# Designing a minibinder for phosphoserine phosphatase 1

The target was phosphoserine phosphatase 1 from Planctomycetia.

Target sequence: MIRSATLTRVLLIRPGATDFDDQGRMKGCLDMPLSSRGAEQAALLAKELASVSVKTIYSSPCESARETAKRLADEQRAAGREVKVKIIDAFKNLDHGLWHGKLIDEVRRNHPKVYRQGVERPDEFCPPGGEPVAGAKARVDKALRKCLKKGRDNVVAMVIPEPLASVVQCLLSGEDLASVWKSETDSASWSMIETEM

Starting binder: MKTILKISVYPVGDKWKLFYRVLDEDGKKVIDKGIIERDTKEELEKIADEIIEAYPEVIKVETKIADEEKGVIISEETRNN

A model of the two together, with the target as the first chain:
């Protein structure tokens, strides 16, 4: 049996914004609900994506992802579709160690060398005490392979916070990672990715 | 029913928020949740203790508190009652 003969389409979705995204703070694995702006984003996003039929929405365990996934599922069901939402623990965001809650503007002003490393070598960036990208790649790759075994001939949606969403995009498409700082607070964006994984 | 309690404490502007969830044992279903705002982290740490005591049936408590020096302080407690 040759698995490479079947392509799966992944709708990769960043959740609506949290309070830390609104403040320009690194959220890491610190869990919080959608901000007011994030809730508006998620509602608009769910309506925009309602035209795409999905049977399964995989979500990070974080609350902003769950709230975004719920709105996506509600719009799918309003369109008459059966959809399941499944929480995947391996989609928990990167641990930013000592840098949880740190203002990105303060890093840029006070630590310009470190800031530059996150721009130029995002895949090597690891806050002190944090989770290296390689470790995140390993746990996510395993989870992606399990999720995608079930997605043949359908679009599979995944709601994953940044920067982990960029790691997922890299694994699915082979594209290089974006700047740590640019991706960290990205919210309510999505990509459609075809993969042989 | 066995449940898990998760608490986050984090700054928002000049204030602080505490967000908590009570989940089923597998972490899949949210049974209860709430958010509380106060002027100081210390007030919310005290409230976190009160919330933990208000849910004696939970089998696990996970607390994540934003901290200027350590980034985040993560505590886990397992109960067998």
């Amino acid at each position: 049996m040759i698995r490479s003969a079947t392509l799966t389409r992944v709708l990769l979705i960043r959740p609506g914004a949290t309070d830390f995204d609104d403040q320009g703070r690194m959220k890491g694995c610190l869990d919080m609900p959608l901000s007011s702006r994030g809730a508006e984003q998620a509602a608009l996003l769910a309506k925009e994506l309602a035209s795409v039929s999905v049977k399964t929405i995989y979500s990070s365990p974080c609350e902003s992802a769950r709230e975004t996934a719920k709105r996506l599922a509600d719009e799918q069901r309003a369109a008459g579709r059966e959809v399941k939402v499944k929480i995947i623990d391996a989609f928990k965001n990167l641990d930013h160690g000592l840098w949880h809650g740190k203002l990105i503007d303060e890093v840029r002003r006070n630590h310009p060398k470190v800031y530059r490393q996150g721009v130029e070598r995002p895949d090597e960036f690891c806050p002190p005490g944090g989770e290296p990208v390689a470790g995140a790649k390993a746990r996510v790759d395993k989870a992606l392979r399990k999720c995608l075994k079930k997605g043949r001939d359908n679009v599979v949606a995944m709601v994953i916070p940044e920067p982990l969403a960029s790691v997922v995009q890299c694994l699915l498409s082979g594209e290089d990672l974006a700047s740590v700082w640019k991706s960290e607070t990205d919210s309510a964006s999505w990509s459609m990715i075809e993969t042989e994984m | 029913m066995k449940t898990i309690l998760k608490i986050s404490v984090y700054p928002v502007g000049d204030k602080w928020k505490l967000f908590y969830r009570v989940l089923d044992e597998d972490g899949k279903k949210v049974i209860d949740k709430g958010i509380i705002e106060r002027d100081t982290k210390e007030e919310l740490e005290k409230i976190a203790d009160e919330i933990i005591e208000a849910y004696p049936e939970v089998i696990k408590v996970e607390t994540k508190i934003a901290d200027e020096e350590k980034g985040v302080i993560i505590s886990e407690e397992t109960r067998n009652n």

All structures and binding outcomes here were computed, and none was measured.

## The face of the binder's sheet

Round 1 combined V9->R and K17->Y, which were predicted to leave the binder much less able to bind. Binder V9 had only grazed target L30, while binder K17 formed a salt bridge with target D19. The variant could not be placed reliably on the target. Tyrosine cannot preserve that charge pair, but either mutation could have been responsible.

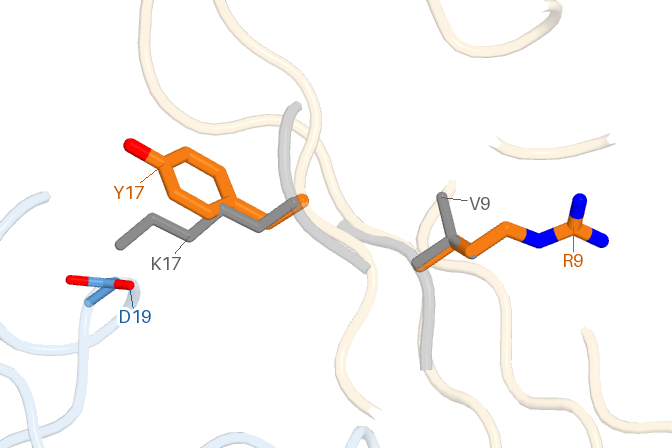
K17->Y and V9->R are overlaid on the earlier pose near target D19, with old side chains gray, new ones orange and target residues blue. In every panel, a dashed line is a polar contact in that particular model; the discussion ignores those that don't recur across predictions.

Round 2 gave the binder A66->V, and the model expected far worse binding. On the fourth strand, alanine had scarcely reached target L30, whereas valine lay against both L30 and F20. Such added hydrophobic contact would ordinarily help, so the contacts did not explain the loss.

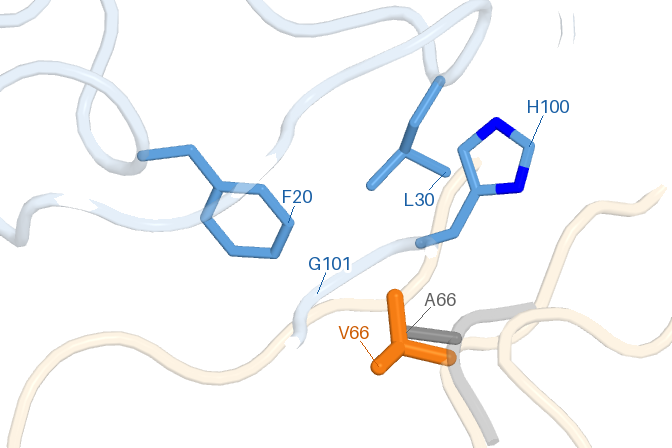
A66->V is shown with target F20, L30, H100 and G101.

In round 3, the computed verdict on F19->M with E69->L was sharply reduced binding. Binder F19 had rested on target M32, P33 and E63, while binder E69 only brushed target L98. No trustworthy pose emerged. Flexible methionine may have been a poor substitute for a flat ring, though the leucine could also have contributed.

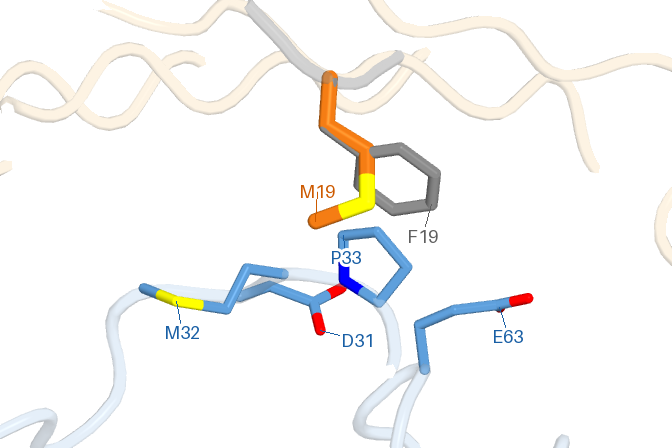
F19->M is overlaid on the earlier pose beside target D31, M32, P33 and E63.

## The edges near target L98 and D19

Round 4 tested E69->D, and the predicted hold was about as firm as that of the reference, the best design so far. Both acids only skimmed target L98 from a binder loop, so shortening the side chain probably mattered little. The starting design remained the reference.

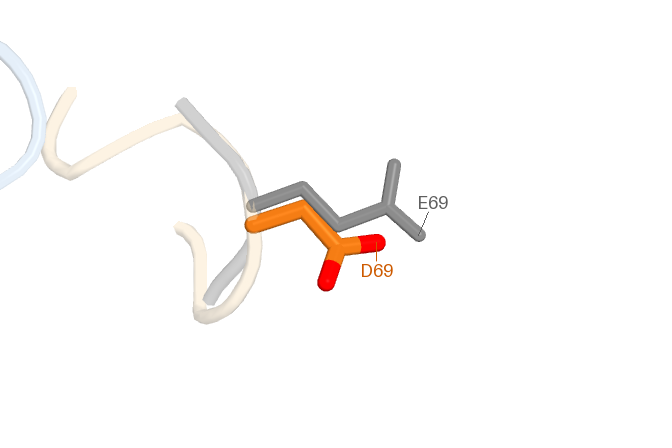
E69->D is shown with no target residue close enough to draw.

Round 5 paired V12->E with G71->K, a variant thought to be far less able to bind. Binder V12 had leaned on target D19, and binder G71 lay lightly against target residues G97 to H100. The new complex could not be modelled with confidence. Glutamate may have repelled D19, or lysine may have crowded a spot that suited glycine.

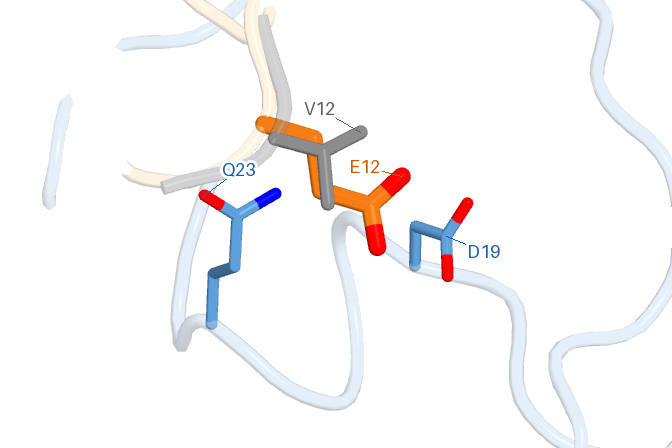
V12->E is overlaid on the earlier pose near target D19 and Q23.

## The target's C29 to P33 loop and its surroundings

Round 6 introduced K64->Q, and the binder was expected to bind better. On the fourth strand, lysine had hydrogen-bonded to the backbone of target C29. Glutamine kept that bond, added one to the backbone of target D31 and settled against target L30. Its amide can both donate and accept hydrogen bonds, which probably suited this exposed backbone. Although binder R21 lost its bond to the backbone of target P61, this variant became the reference.

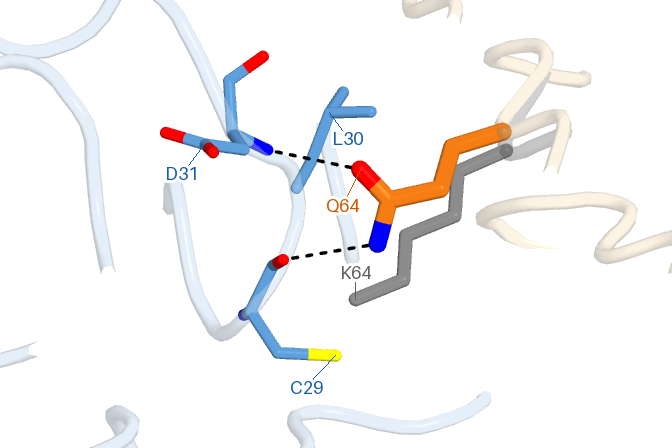
K64->Q is shown with target C29, L30 and D31.

For round 7, the modelled verdict on K28->V with V72->H was reduced binding. Binder residue 28 kept its backbone hydrogen bond to target R66. Histidine at 72 touched target H100, as valine had, and added a hydrogen bond to it. Elsewhere, binder K33 lost its salt bridge to target E67, which may have outweighed the gain.

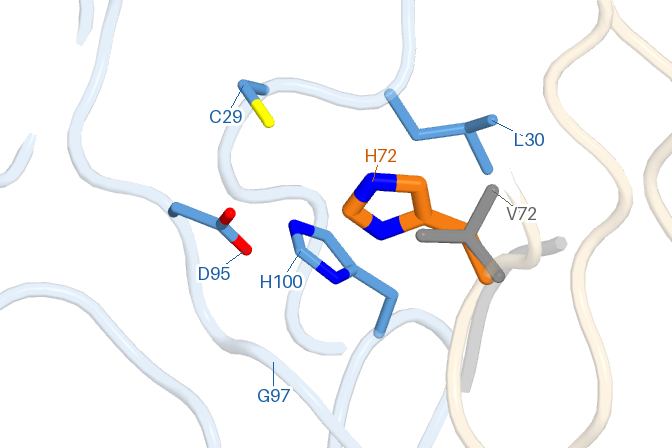
V72->H is shown with target C29, L30, D95, G97 and H100.

Round 8 made V12->H, and the predicted hold was looser than the reference's. Histidine stayed against target D19 and hydrogen-bonded to it, but binder P11 and G13 lost their backbone bonds to target Q23. The larger residue apparently won a local bond by displacing the end of the first strand.

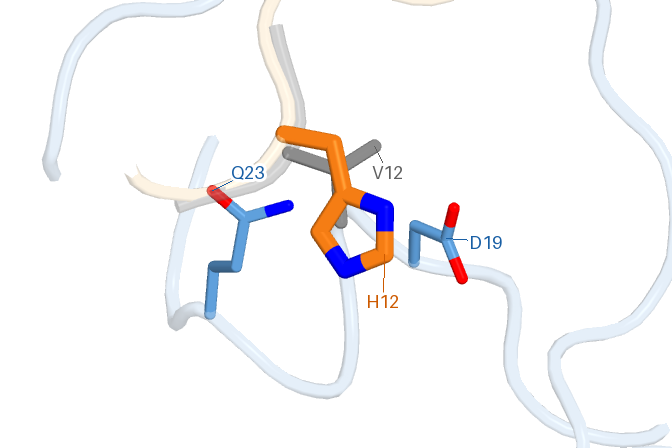
V12->H is shown with target D19 and Q23.

Round 9 brought P11->W and G71->H, which were predicted to leave the binder far less able to bind. Tryptophan kept proline's contacts with target F20 and Q23 and reached target R25. Histidine rested on target L98, which glycine had hardly touched, and bonded to its backbone. Binder K28 also gained a salt bridge to target D89, and binder V72 met target L30. However, the link from binder G13 to target Q23 disappeared, as did that from binder K33 to target E67. The added bulk may have shifted the binder into a poorer fit.

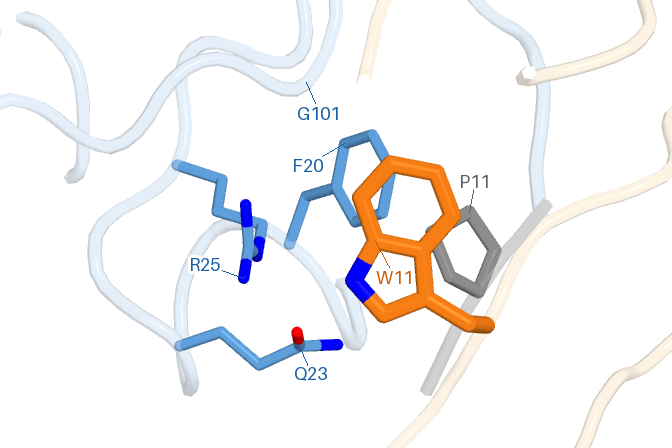
P11->W is shown with target F20, Q23, R25 and G101.

Round 10 gave the binder Y10->D and Q64->D, and far worse binding was expected. Binder Y10 had covered target F20 and M32, while binder Q64 held the target's C29 to D31 backbone. The model found no dependable arrangement. The mutations removed an aromatic ring and a hydrogen-bond donor and brought negative charge near target D31, any of which could have hurt.

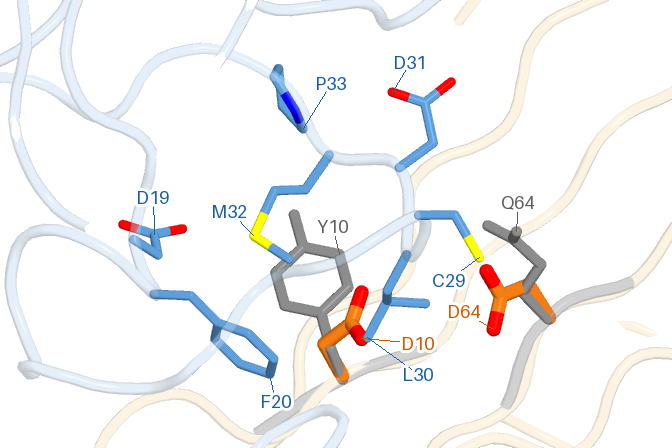
Y10->D and Q64->D are overlaid on the earlier pose near target D19, F20 and C29 to P33.

## The acidic patch and the surfaces around it

In round 11, the computed verdict on R21->K with K46->A was improved binding. In the reference, binder R21 lay against target D31 and formed a salt bridge with it. Lysine bridged both D31 and target E63 and bonded to the backbone of target P61, despite the nearby positive charge of target R66. This restored contacts that arginine had made in the starting design. Position 46, in the binder's helix, had no lasting target contact before or after. Lysine's fit was therefore the likelier explanation, though it was not tested alone. Both mutations entered the reference.

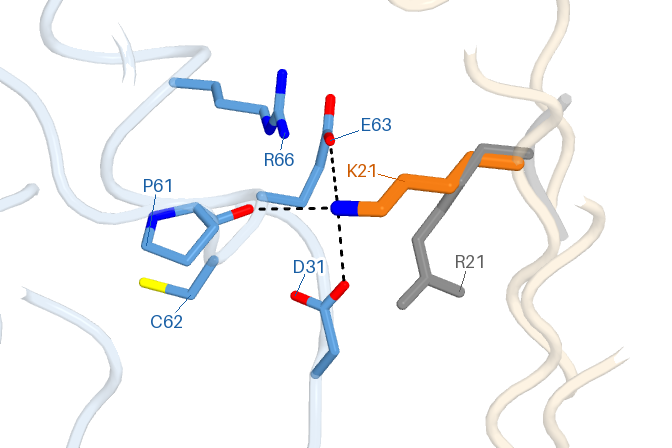
R21->K is shown with target D31, P61, C62, E63 and R66.

Round 12 combined K28->E and V72->T, and the predicted hold was looser than the new reference's. Binder residue 28 still bonded to target R66 through its backbone, and threonine still touched target H100. Binder Y10 even gained contact with target L30, and binder E68 paired with target R25. These contacts left the decline unexplained.

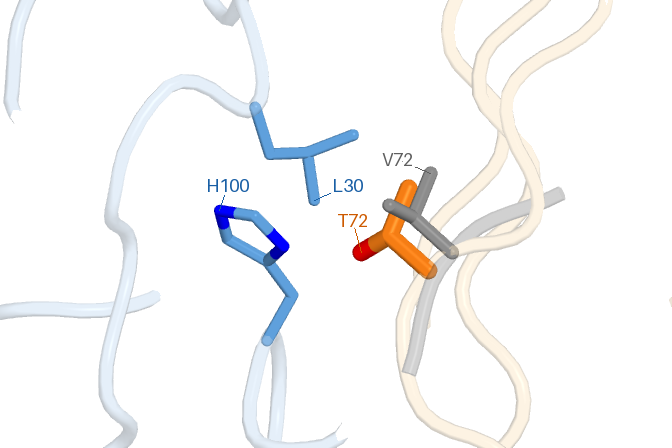
V72->T is shown with target L30 and H100.

Round 13 tried F19->H with I35->M, a variant thought to be much less able to bind. Histidine kept phenylalanine's contacts with target P33 and E63 but lost the one with target D31. Methionine lay on P33 as isoleucine had, and binder V72 gained contact with target L30. The smaller, more polar ring may have covered this surface less well, although methionine's role could not be separated.

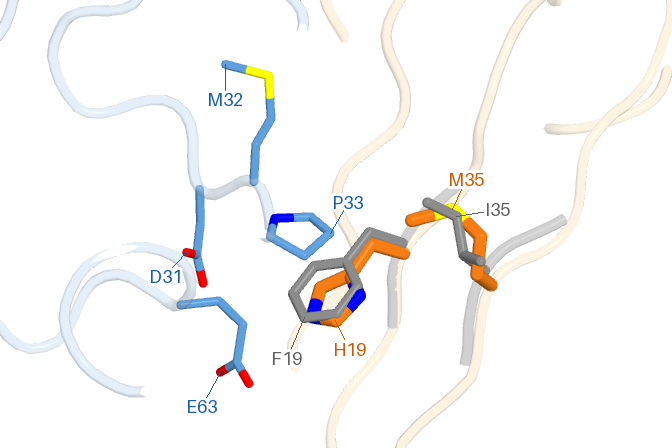
F19->H and I35->M are shown with target D31, M32, P33 and E63.

Round 14 gave the binder Y10->A and K21->R, and the model expected much worse binding. Alanine still touched target F20 but no longer reached target M32. Arginine kept the salt bridge to target D31 while losing target E63 and P61. Binder V30 also left target R66, and binder K33 parted from target E67. Hydrophobic cover and charge pairing both thinned, so neither mutation could be singled out.

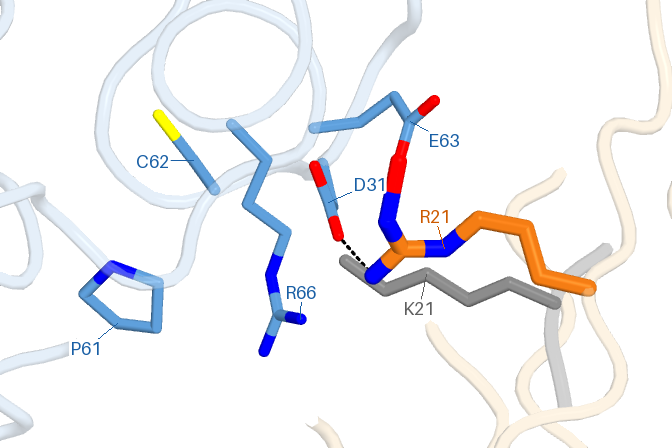
K21->R is shown with target D31, P61, C62, E63 and R66.

In round 15, the modelled verdict on K28->Q with A66->W was improved binding. Binder residue 28 gave up its backbone bond to target R66, and glutamine instead lay against target I87 and bonded to its backbone. Where alanine had barely met target L30, tryptophan spread across target F20, L30, H100 and G101 and bonded to the H100 backbone. A broad ring with a hydrogen-bond donor may have filled this site in a way that the short, branched valine of round 2 could not. The credit could not be divided, and both mutations were kept.

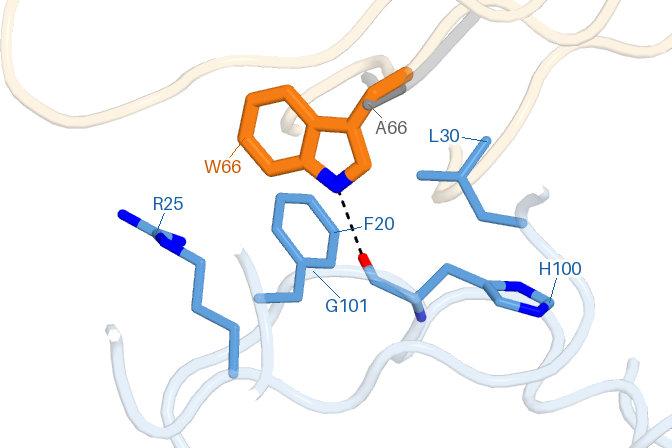
A66->W is shown with target F20, R25, L30, H100 and G101.

## The whole interface

The best design carried R21->K, K28->Q, K46->A, K64->Q and A66->W. It had a confidently modelled interface and was predicted to bind far better than the starting design.

Final binder: MKTILKISVYPVGDKWKLFYKVLDEDGQKVIDKGIIERDTKEELEAIADEIIEAYPEVIKVETQIWDEEKGVIISEETRNN

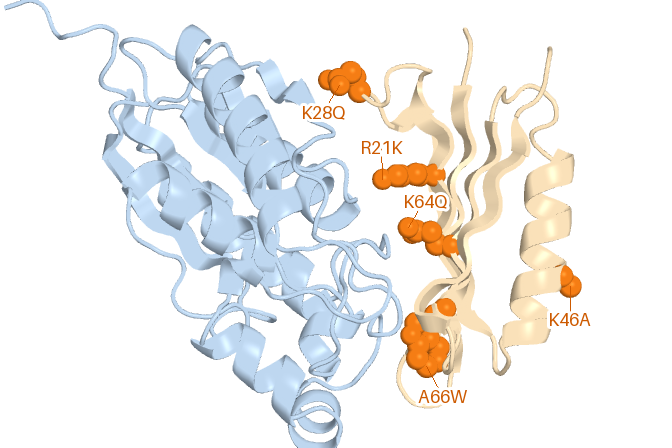
The final complex shows the target in pale blue, the binder in pale orange and side chains changed from the start as orange spheres.

The predictions favor a binder that covers the target's F20, L30, M32 and P33 surface with aromatic side chains, supplied here by Y10, F19 and W66. They favor lysines at binder positions 17, 21 and 33, facing target D19, D31, E63 and E67. Glutamines at binder positions 64 and 28 suit the exposed target backbone at C29, D31 and I87. Of the kept mutations, only K64->Q was tested alone.

At the edges, the predictions favor compact residues, including binder P11, V12, G71 and V72. They argue against valine at binder position 66 and histidine at 12. Less certainly, because the mutations came in pairs, they discourage removing the aromatic rings, placing acids beside the target's acidic residues, or adding contacts at the cost of the salt bridge between binder K33 and target E67.